# Nanobody interface with an RNA methyltransferase domain protein

A patch of charged side chains, exposed backbone and scattered nonpolar surface poses a mixed problem: a binder must replace the hydrogen bonds that water supplied while also fitting closely. Here the patch belonged to an RNA 2-O ribose methyltransferase substrate binding domain-containing protein, and the binder was a nanobody.

Target sequence: MSNLKNDLPSHSDASCLFEGMTSINAIIHAIESGTNDRQILRIFFDRDKTTSKSRELAFLRKESEKLGFHIEFTNSTVIDKITTGTTHGGIVAECTQRAYPVLDATFVRQDGFYVFLDGIEDPYNFGYVLRSLYAAGVDGVVLSERNWMSAAGTVARASAGTSELLSVCIADPASVPGVFRQCGYKILAAGIRNSVSLYDADMHFPLLMIVGGEKRGISAKLLSQADEIVRIDYGRVFRGSLSAASAATVLAFEALRKNRNT

Starting nanobody: QLQLVESGGGLVQPGGSLRLSCEASGFTVSDHPMYWYRQAPGKQRELVAFILPKGKATYADSVKGRFTISRDNAKNTVYLQMNSLRPEDTAIYYCVTKEDLPTPQILYWGKGTPVTVSS

The two are predicted to dock like this:
């Protein structure tokens, strides 16, 4: 019995497995636009779904000729072994690792909107933030090296594939404000002490927004390098705080709102 | 279609000067950010200097005060004036630009011009 291979990816390869057509379609578009350097090695396709997923199969066959990947027909037992989600639809992509450039001035467009996410480590929260940032029109995201790199498939599902459509770079947090200031950017950081209300903040592009994670927050040194610290005013007395994902979403859409007519 | 051709590299003694030129075709240098990178043998590429369309120039700390980036819009050329050269400035120097699109930032590289600083 000649099979292509019996070397199945494991859960340890989660950074290279993408479940379902939403994530896979995003990766294909990102490869074709040059946003993402991944290559698709193969697609696992549930043979029992070739009729119900015939449009998806036709699309994948067309893309396989352009991009050179292999479609491997298999069964639901194999697919269930290599997936962690329930919405894969019998389709899983195995990809190469994505390279993330180190931040320098060439990453930054002239009149753009960038977000530095410092310390968001839960892959579901990270994916939700990235989805919101993509929808708000963010040009790119700056990250520090963290464990999110090992969970790219989970992040892609949580972000509806948008994590693979975003331009992403890696930076030492201490270097980030300097690079963006060199590019002529206004730098805002989310915070409370010595802050201005979101409603009053000048958020015109070009803009870098710094948002910290709930565990580590934004260091005092990093906050001191921001031009302003921006707070979200609540509609009542509230001793807690919004999640980092919610705060980033509110800030990004207010930035969008303030720049819509420019 | 964007093309960048560097020139002006060579062998120079420590303390000497060189002026690198980058002649652009297919675009107008004043409409694009223009960058100088260098790469010494066995090292990662280093962004040395850049000039934004509006004219703001920025320098790496290692060259600040010694190097000057400028452009001549009539000749569609960018320069890197390198003074007080040191052996650690030995590298291949690359002229770089990009199109500033809302999608991926695609970089266009020159072929490079070698600079050697040694006695």
């Amino acid at each position: 019995m000649s099979n292509l291979k019996n070397d199945l990816p494991s859960h340890s390869d989660a950074s290279c497995l993408f479940e379902g057509m939403t994530s896979i379609n995003a990766i294909i578009h990102a490869i074709e636009s040059g946003t993402n350097d991944r290559q698709i090695l193969r697609i696992f396709f549930d043979r029992d779904k070739t009729t119900s997923k015939s449009r998806e199969l036709a699309f994948l066959r067309k893309e396989s000729e352009k991009l050179g990947f292999h479609i491997e027909f298999t069964n639901s037992t194999v697919i269930d072994k290599i997936t962690t989600g329930t919405t894969h639809g019998g389709i899983v992509a195995e990809c190469t690792q994505r390279a993330y450039p180190v931040l320098d001035a060439t990453f930054v467009r002239q009149d753009g909107f960038y977000v530095f996410l410092d310390g968001i480590e839960d892959p579901y929260n990270f994916g939700y933030v990235l989805r919101s940032l993509y929808a708000a029109g963010v040009d790119g995201v700056v990250l520090s090296e963290r464990n999110w790199m090992s969970a790219a498939g989970t992040v892609a599902r949580a972000s509806a594939g948008t994590s693979e459509l975003l331009s992403v770079c890696i930076a030492d947090p201490a270097s980030v404000p300097g690079v963006f200031r060199q590019c002529g950017y206004k730098i805002l950081a989310a915070g409370i002490r010595n802050s201005v209300s979101l409603y009053d903040a000048d958020m015109h592009f070009p803009l870098l927004m710094i948002v910290g994670g709930e565990k580590r927050g934004i260091s005092a040194k990093l906050l001191s390098q921001a031009d302003e610290i921006v707070r979200i005013d609540y509609g009542r007395v509230f001793r807690g705080s919004l999640s980092a994902a919610s705060a980033a979403t509110v800030l990004a859409f207010e930035a969008l709102r303030k720049n819509r007519n420019t | 279609q964007l093309q960048l051709v560097e020139s002006g590299g060579g062998l120079v003694q420590p303390g000497g000067s060189l002026r690198l030129s980058c002649e652009a075709s297919g675009f107008t240098v004043s409409d694009h950010p223009m960058y100088w990178y260098r790469q010494a043998p066995g090292k990662q590429r280093e962004l040395v200097a850049f000039i934004l369309p509006k004219g703001k120039a920025t320098y790496a700390d290692s060259v600040k005060g010694r190097f000057t980036i400028s452009r001549d819009n009539a000749k569609n050329t960018v320069y890197l004036q390198m003074n007080s050269l040191r052996p650690e400035d030995t590298a291949i120097y690359y002229c770089v630009t990009k199109e500033d699109l809302p999608t991926p930032q695609i970089l266009y590289w020159g072929k490079g011009t070698p600079v050697t600083v040694s006695s």

All structures and binding outcomes were computer predictions, not measurements. Residues were numbered sequentially along each chain, without an antibody scheme, and all mutations were in the binder.

## CDR3 and the target loops

Pro104Ala improved predicted binding and became the working design. The CDR3 proline had rested against target Ser33, Gly34 and Thr35, whereas alanine only grazed Ser33 and Arg109. Nearby, hydrogen bonds formed from the binder's Leu101 and Thr103 backbones to target Arg109 and Thr35, respectively, and from binder Gln105 to the target's Phe107 backbone. Removing the rigid ring probably let the loop settle into these bonds.

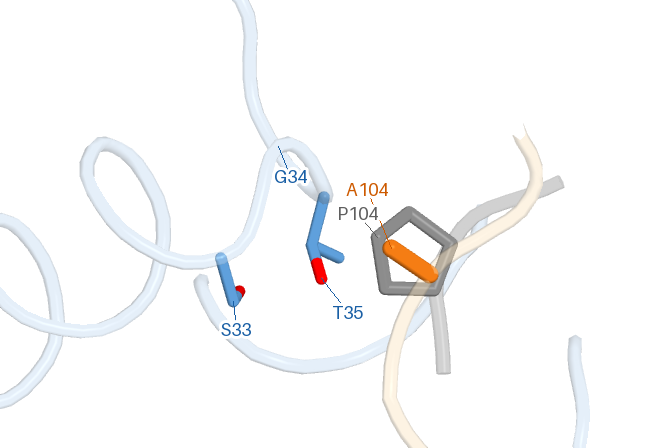
Pro104Ala, with the old side chain gray, the new one orange, and target Ser33, Gly34 and Thr35 blue. Dashes in these pictures mark polar contacts in a single prediction; the description keeps to bonds found in a majority of the models.

Lys98Asn, Asp100Phe and Thr103Leu together left predicted binding essentially unchanged and were not kept. Lysine had hydrogen-bonded to the target backbone at Thr106 and Val108, but the shorter asparagine reached only Thr106. Phenylalanine lay along target Phe107 to Arg109, giving up aspartate's bond to the Gln110 backbone, while leucine found target Tyr134. Gains and losses may have cancelled.

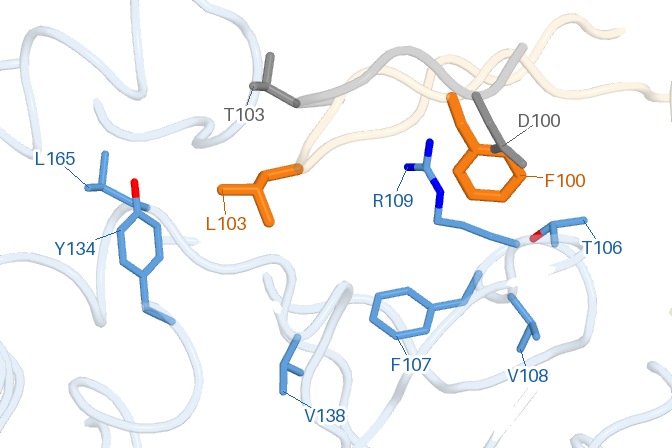
Asp100Phe and Thr103Leu near target Phe107, Val108, Arg109 and Tyr134.

## CDR contacts along target Ala105 to Gln110

The Pro53Asn and Lys98Thr mutant scored far below the working design. In CDR2, asparagine preserved proline's contact with target Gln110 and added a hydrogen bond. Threonine, however, lost lysine's bonds to the target backbone, and binder Lys56 and Gln105 lost theirs too. A short side chain at position 98 was a plausible cause, though it was not tested separately.

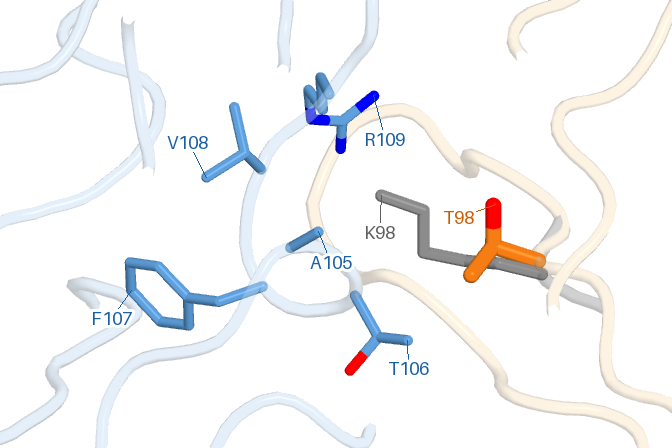
Lys98Thr beside target Ala105 to Arg109.

Phe50Trp with Lys98Met gave a much poorer predicted binder. Phe50, in CDR2, had touched target Ala105 and Gln182, and tryptophan needed more room, while methionine lacked lysine's hydrogen-bonding amine. The mutant could not be placed reliably on the target, so either change might have been responsible.

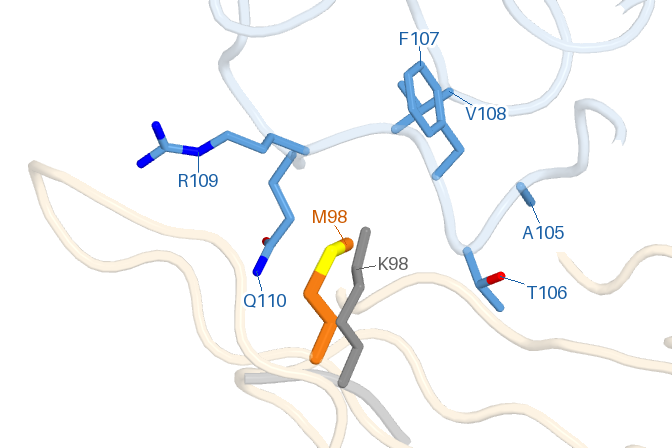
Lys98Met beside target Ala105 to Gln110.

With Asp100Ser and Gln105Leu, predicted binding was sharply reduced. The original CDR3 residues had both contacted target Arg109 and had bonded to the backbone of Gln110 and Phe107, respectively. No dependable complex emerged, but leucine's side chain could not have replaced glutamine's hydrogen bond.

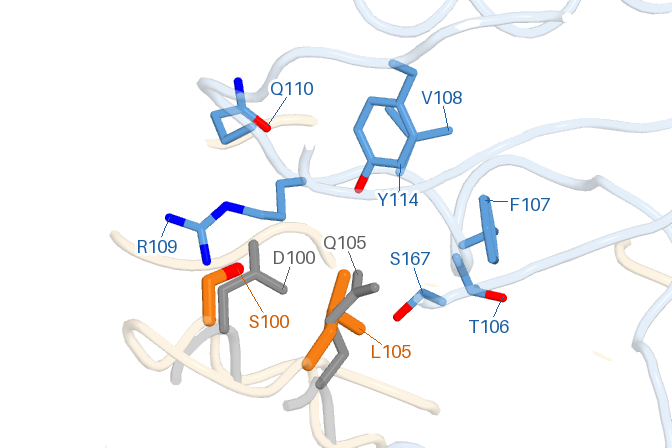
Gln105Leu and Asp100Ser near target Phe107, Arg109 and Gln110.

Tyr35Leu alone scored far below the working design. This CDR1 tyrosine had covered target Ala105 and Thr106, and without it the binding arrangement was uncertain. A broad, flat ring may have suited these small helical residues better than a branched chain.

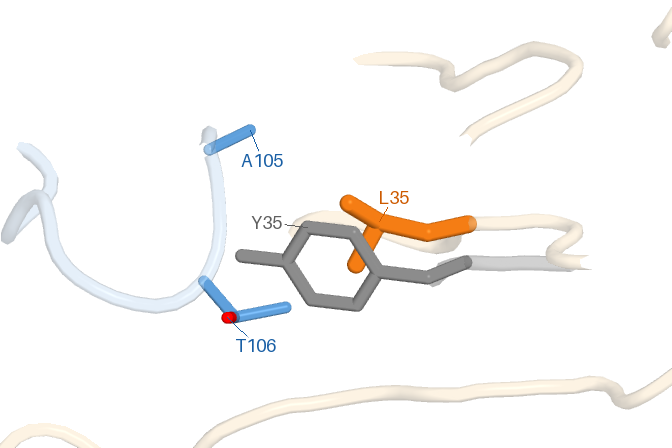
Tyr35Leu beside target Ala105 and Thr106.

Pairing Tyr35Leu with Leu101Trp also greatly reduced predicted binding. Binder Leu101 had bonded to target Arg109 through its backbone, and the new contacts could not be trusted. Because Tyr35Leu was already damaging, this said little about tryptophan except that it offered no rescue.

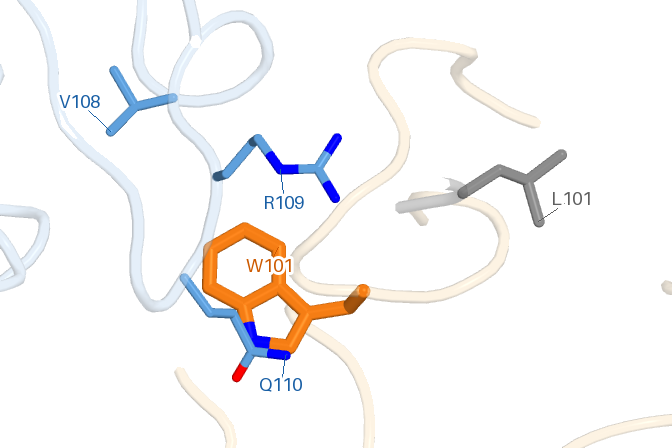
Leu101Trp, overlaid on the earlier design's pose, near target Val108, Arg109 and Gln110.

## The CDR2 and CDR3 flanks

Pro53Val with Thr103Leu made a better predicted binder, and both were carried forward. Leucine retained threonine's backbone bond to target Thr35 and added packing against Tyr134 and Asp139. Valine only brushed target Gln110, and binder Phe50 and Lys56 lost contacts with target Gln182 and Arg181. Leucine's larger nonpolar surface was the likelier source of the gain, although the mutations were not separated.

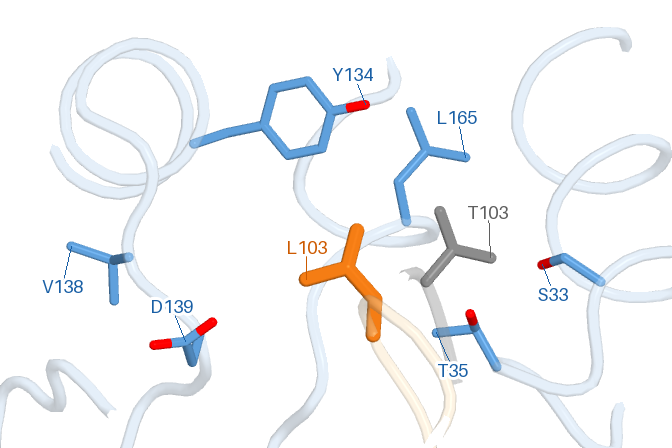
Thr103Leu among target Thr35, Tyr134, Val138 and Asp139.

Leu52Asn, Thr58Ile and Leu107Ile scored far below this new working design. Binder position 52 left target Cys183 for Gln110, while positions 58 and 107 kept similar contacts. Further away, binder Tyr37 lost its bond to target Thr106, and binder Leu103 came off target Tyr134. Putting an amide where leucine had met a fairly nonpolar cysteine may have shifted the whole interface.

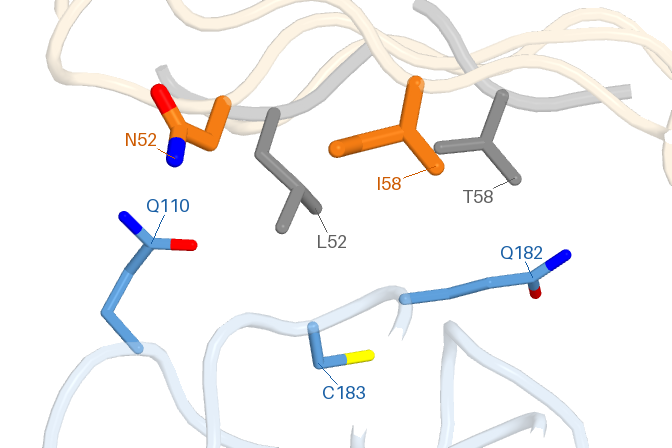
Leu52Asn and Thr58Ile near target Gln110, Gln182 and Cys183.

## Around target Thr106 and Arg109

Asp100Phe on its own was a much poorer predicted binder. Aspartate had lain against target Arg109, and the mutant had no clear docking position. Losing a negative charge beside arginine may have mattered. Yet the same mutation had been tolerated alongside Lys98Asn and Thr103Leu, so its cost apparently depended on its surroundings.

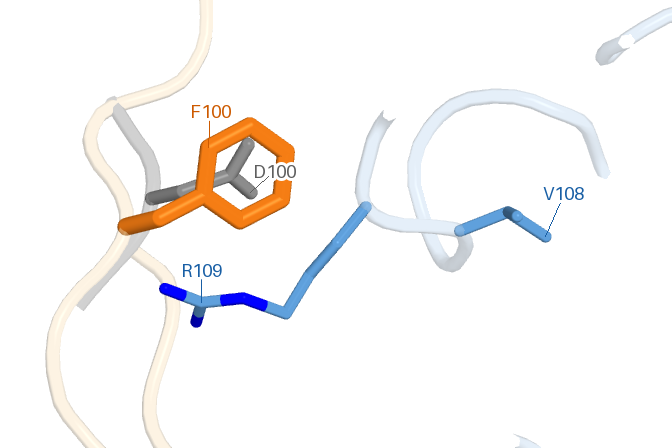
Asp100Phe beside target Val108 and Arg109.

Lys98Gln reduced predicted binding. Glutamine preserved the bonds to the target's Thr106 and Val108 backbone but lost lysine's packing on Thr106. Around target Arg109, binder Asp100 gained a salt bridge and binder Leu101 lost its backbone bond. These mixed changes gave no clear explanation, though lysine's length or charge may have contributed something beyond hydrogen bonding.

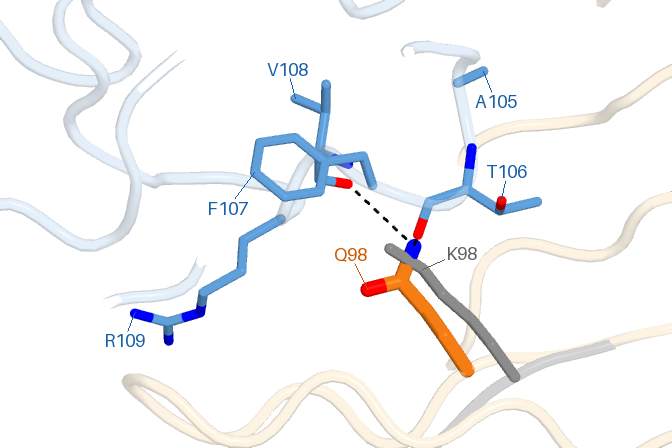
Lys98Gln beside target Ala105 to Arg109.

The mutant carrying Thr58Val, Pro102Gly and Gln105Arg scored above the working design and replaced it. Valine stayed against target Gln182, whose backbone gained a bond from binder Lys56. Glycine formed a backbone bond to target Arg109, which proline had only skimmed. Arginine kept glutamine's packing on target Phe107 but bonded to Thr106 instead. Binder Tyr37, Leu101 and Leu103 lost hydrogen bonds in exchange. A more flexible CDR3 may have helped, but no single mutation could be credited.

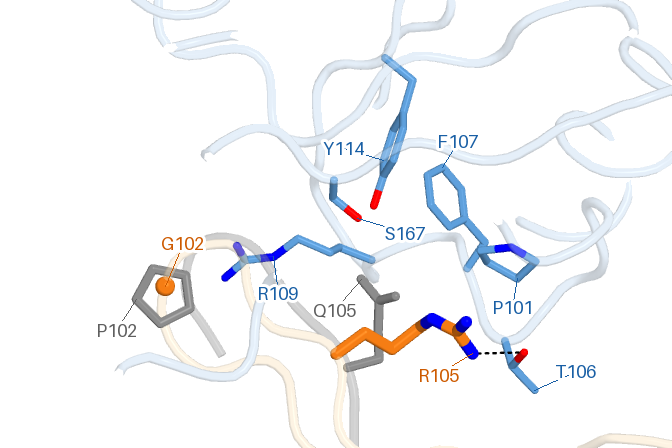
Gln105Arg and Pro102Gly near target Thr106, Phe107 and Arg109.

## CDR1 and the neighboring loops

Predicted binding was greatly reduced by Tyr35Gln, Val53Ala and Ala104Leu. The original residues had rested on target Ala105 and Thr106, on Gln110, and on Gly34, respectively. No reliable structure showed what replaced those contacts. Loss of the aromatic ring fitted the Tyr35Leu result, although the other mutations could have contributed.

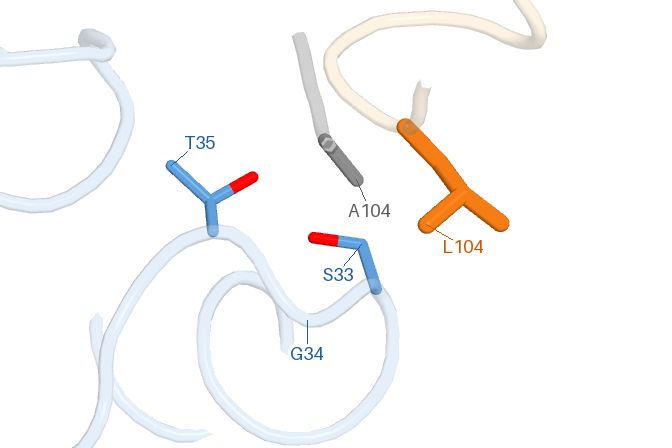
Ala104Leu beside target Ser33, Gly34 and Thr35.

Combining Tyr35Trp, Lys98Phe and Asp100Leu produced a far poorer predicted binder. Its placement was too uncertain to interpret. The mutations enlarged the ring over target Ala105 and Thr106 and removed the charged groups facing Thr106 to Arg109, so crowding and unsatisfied backbone groups were both plausible.

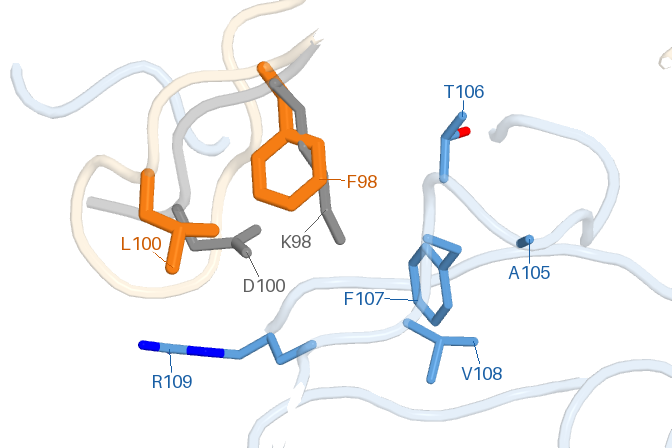
Lys98Phe and Asp100Leu, overlaid on the earlier design's pose, beside target Ala105 to Arg109.

Leu103Val scored far below the working design. Leucine had reached target Tyr134 and Asp139, whereas valine sat against Leu166 and Ser167. Since both side chains were nonpolar, reach and shape appeared to matter more than hydrophobicity alone.

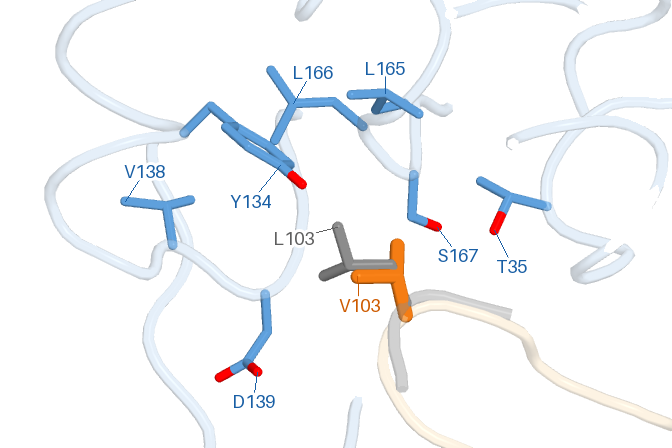
Leu103Val among target Tyr134, Asp139, Leu166 and Ser167.

## The whole interface

The best design carried Pro53Val, Thr58Val, Pro102Gly, Thr103Leu, Pro104Ala and Gln105Arg. It was a far better predicted binder than the starting nanobody, with a confidently modelled interface.

Final nanobody: QLQLVESGGGLVQPGGSLRLSCEASGFTVSDHPMYWYRQAPGKQRELVAFILVKGKAVYADSVKGRFTISRDNAKNTVYLQMNSLRPEDTAIYYCVTKEDLGLARILYWGKGTPVTVSS

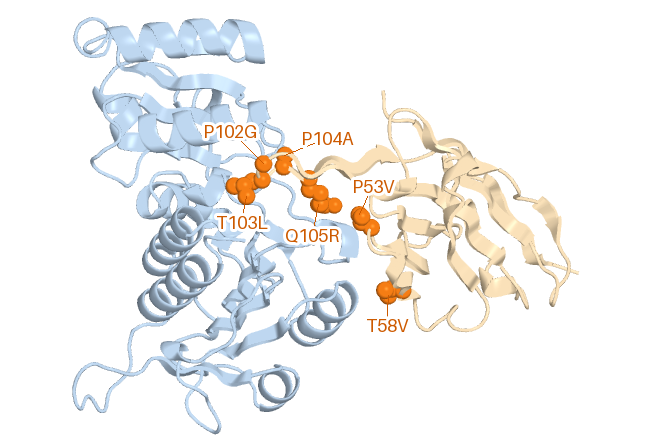
The final complex, with the target pale blue, the binder pale orange and the side chains changed from the start as orange spheres.

The predictions favored a binder that met the target's Asp104 to Gln110 stretch with both packing and polar groups. Single mutants gave the clearest evidence: tyrosine at binder position 35 over target Ala105 and Thr106, lysine at 98 reaching the target backbone, and aspartate at 100 beside target Arg109. To one side, leucine at 103 was preferred against target Tyr134 and Asp139.

In CDR3, the predictions also favored alanine over proline at 104. Support for glycine at 102, arginine at 105, valines at 53 and 58, and leucine at 52 against target Cys183 came only from combined mutations. Framework Tyr37 and Leu47 contacted target Asp104 but were never varied. The changes to avoid were replacing binder Tyr35, shortening Leu103, and trading the polar side chains along the target's exposed backbone for nonpolar ones.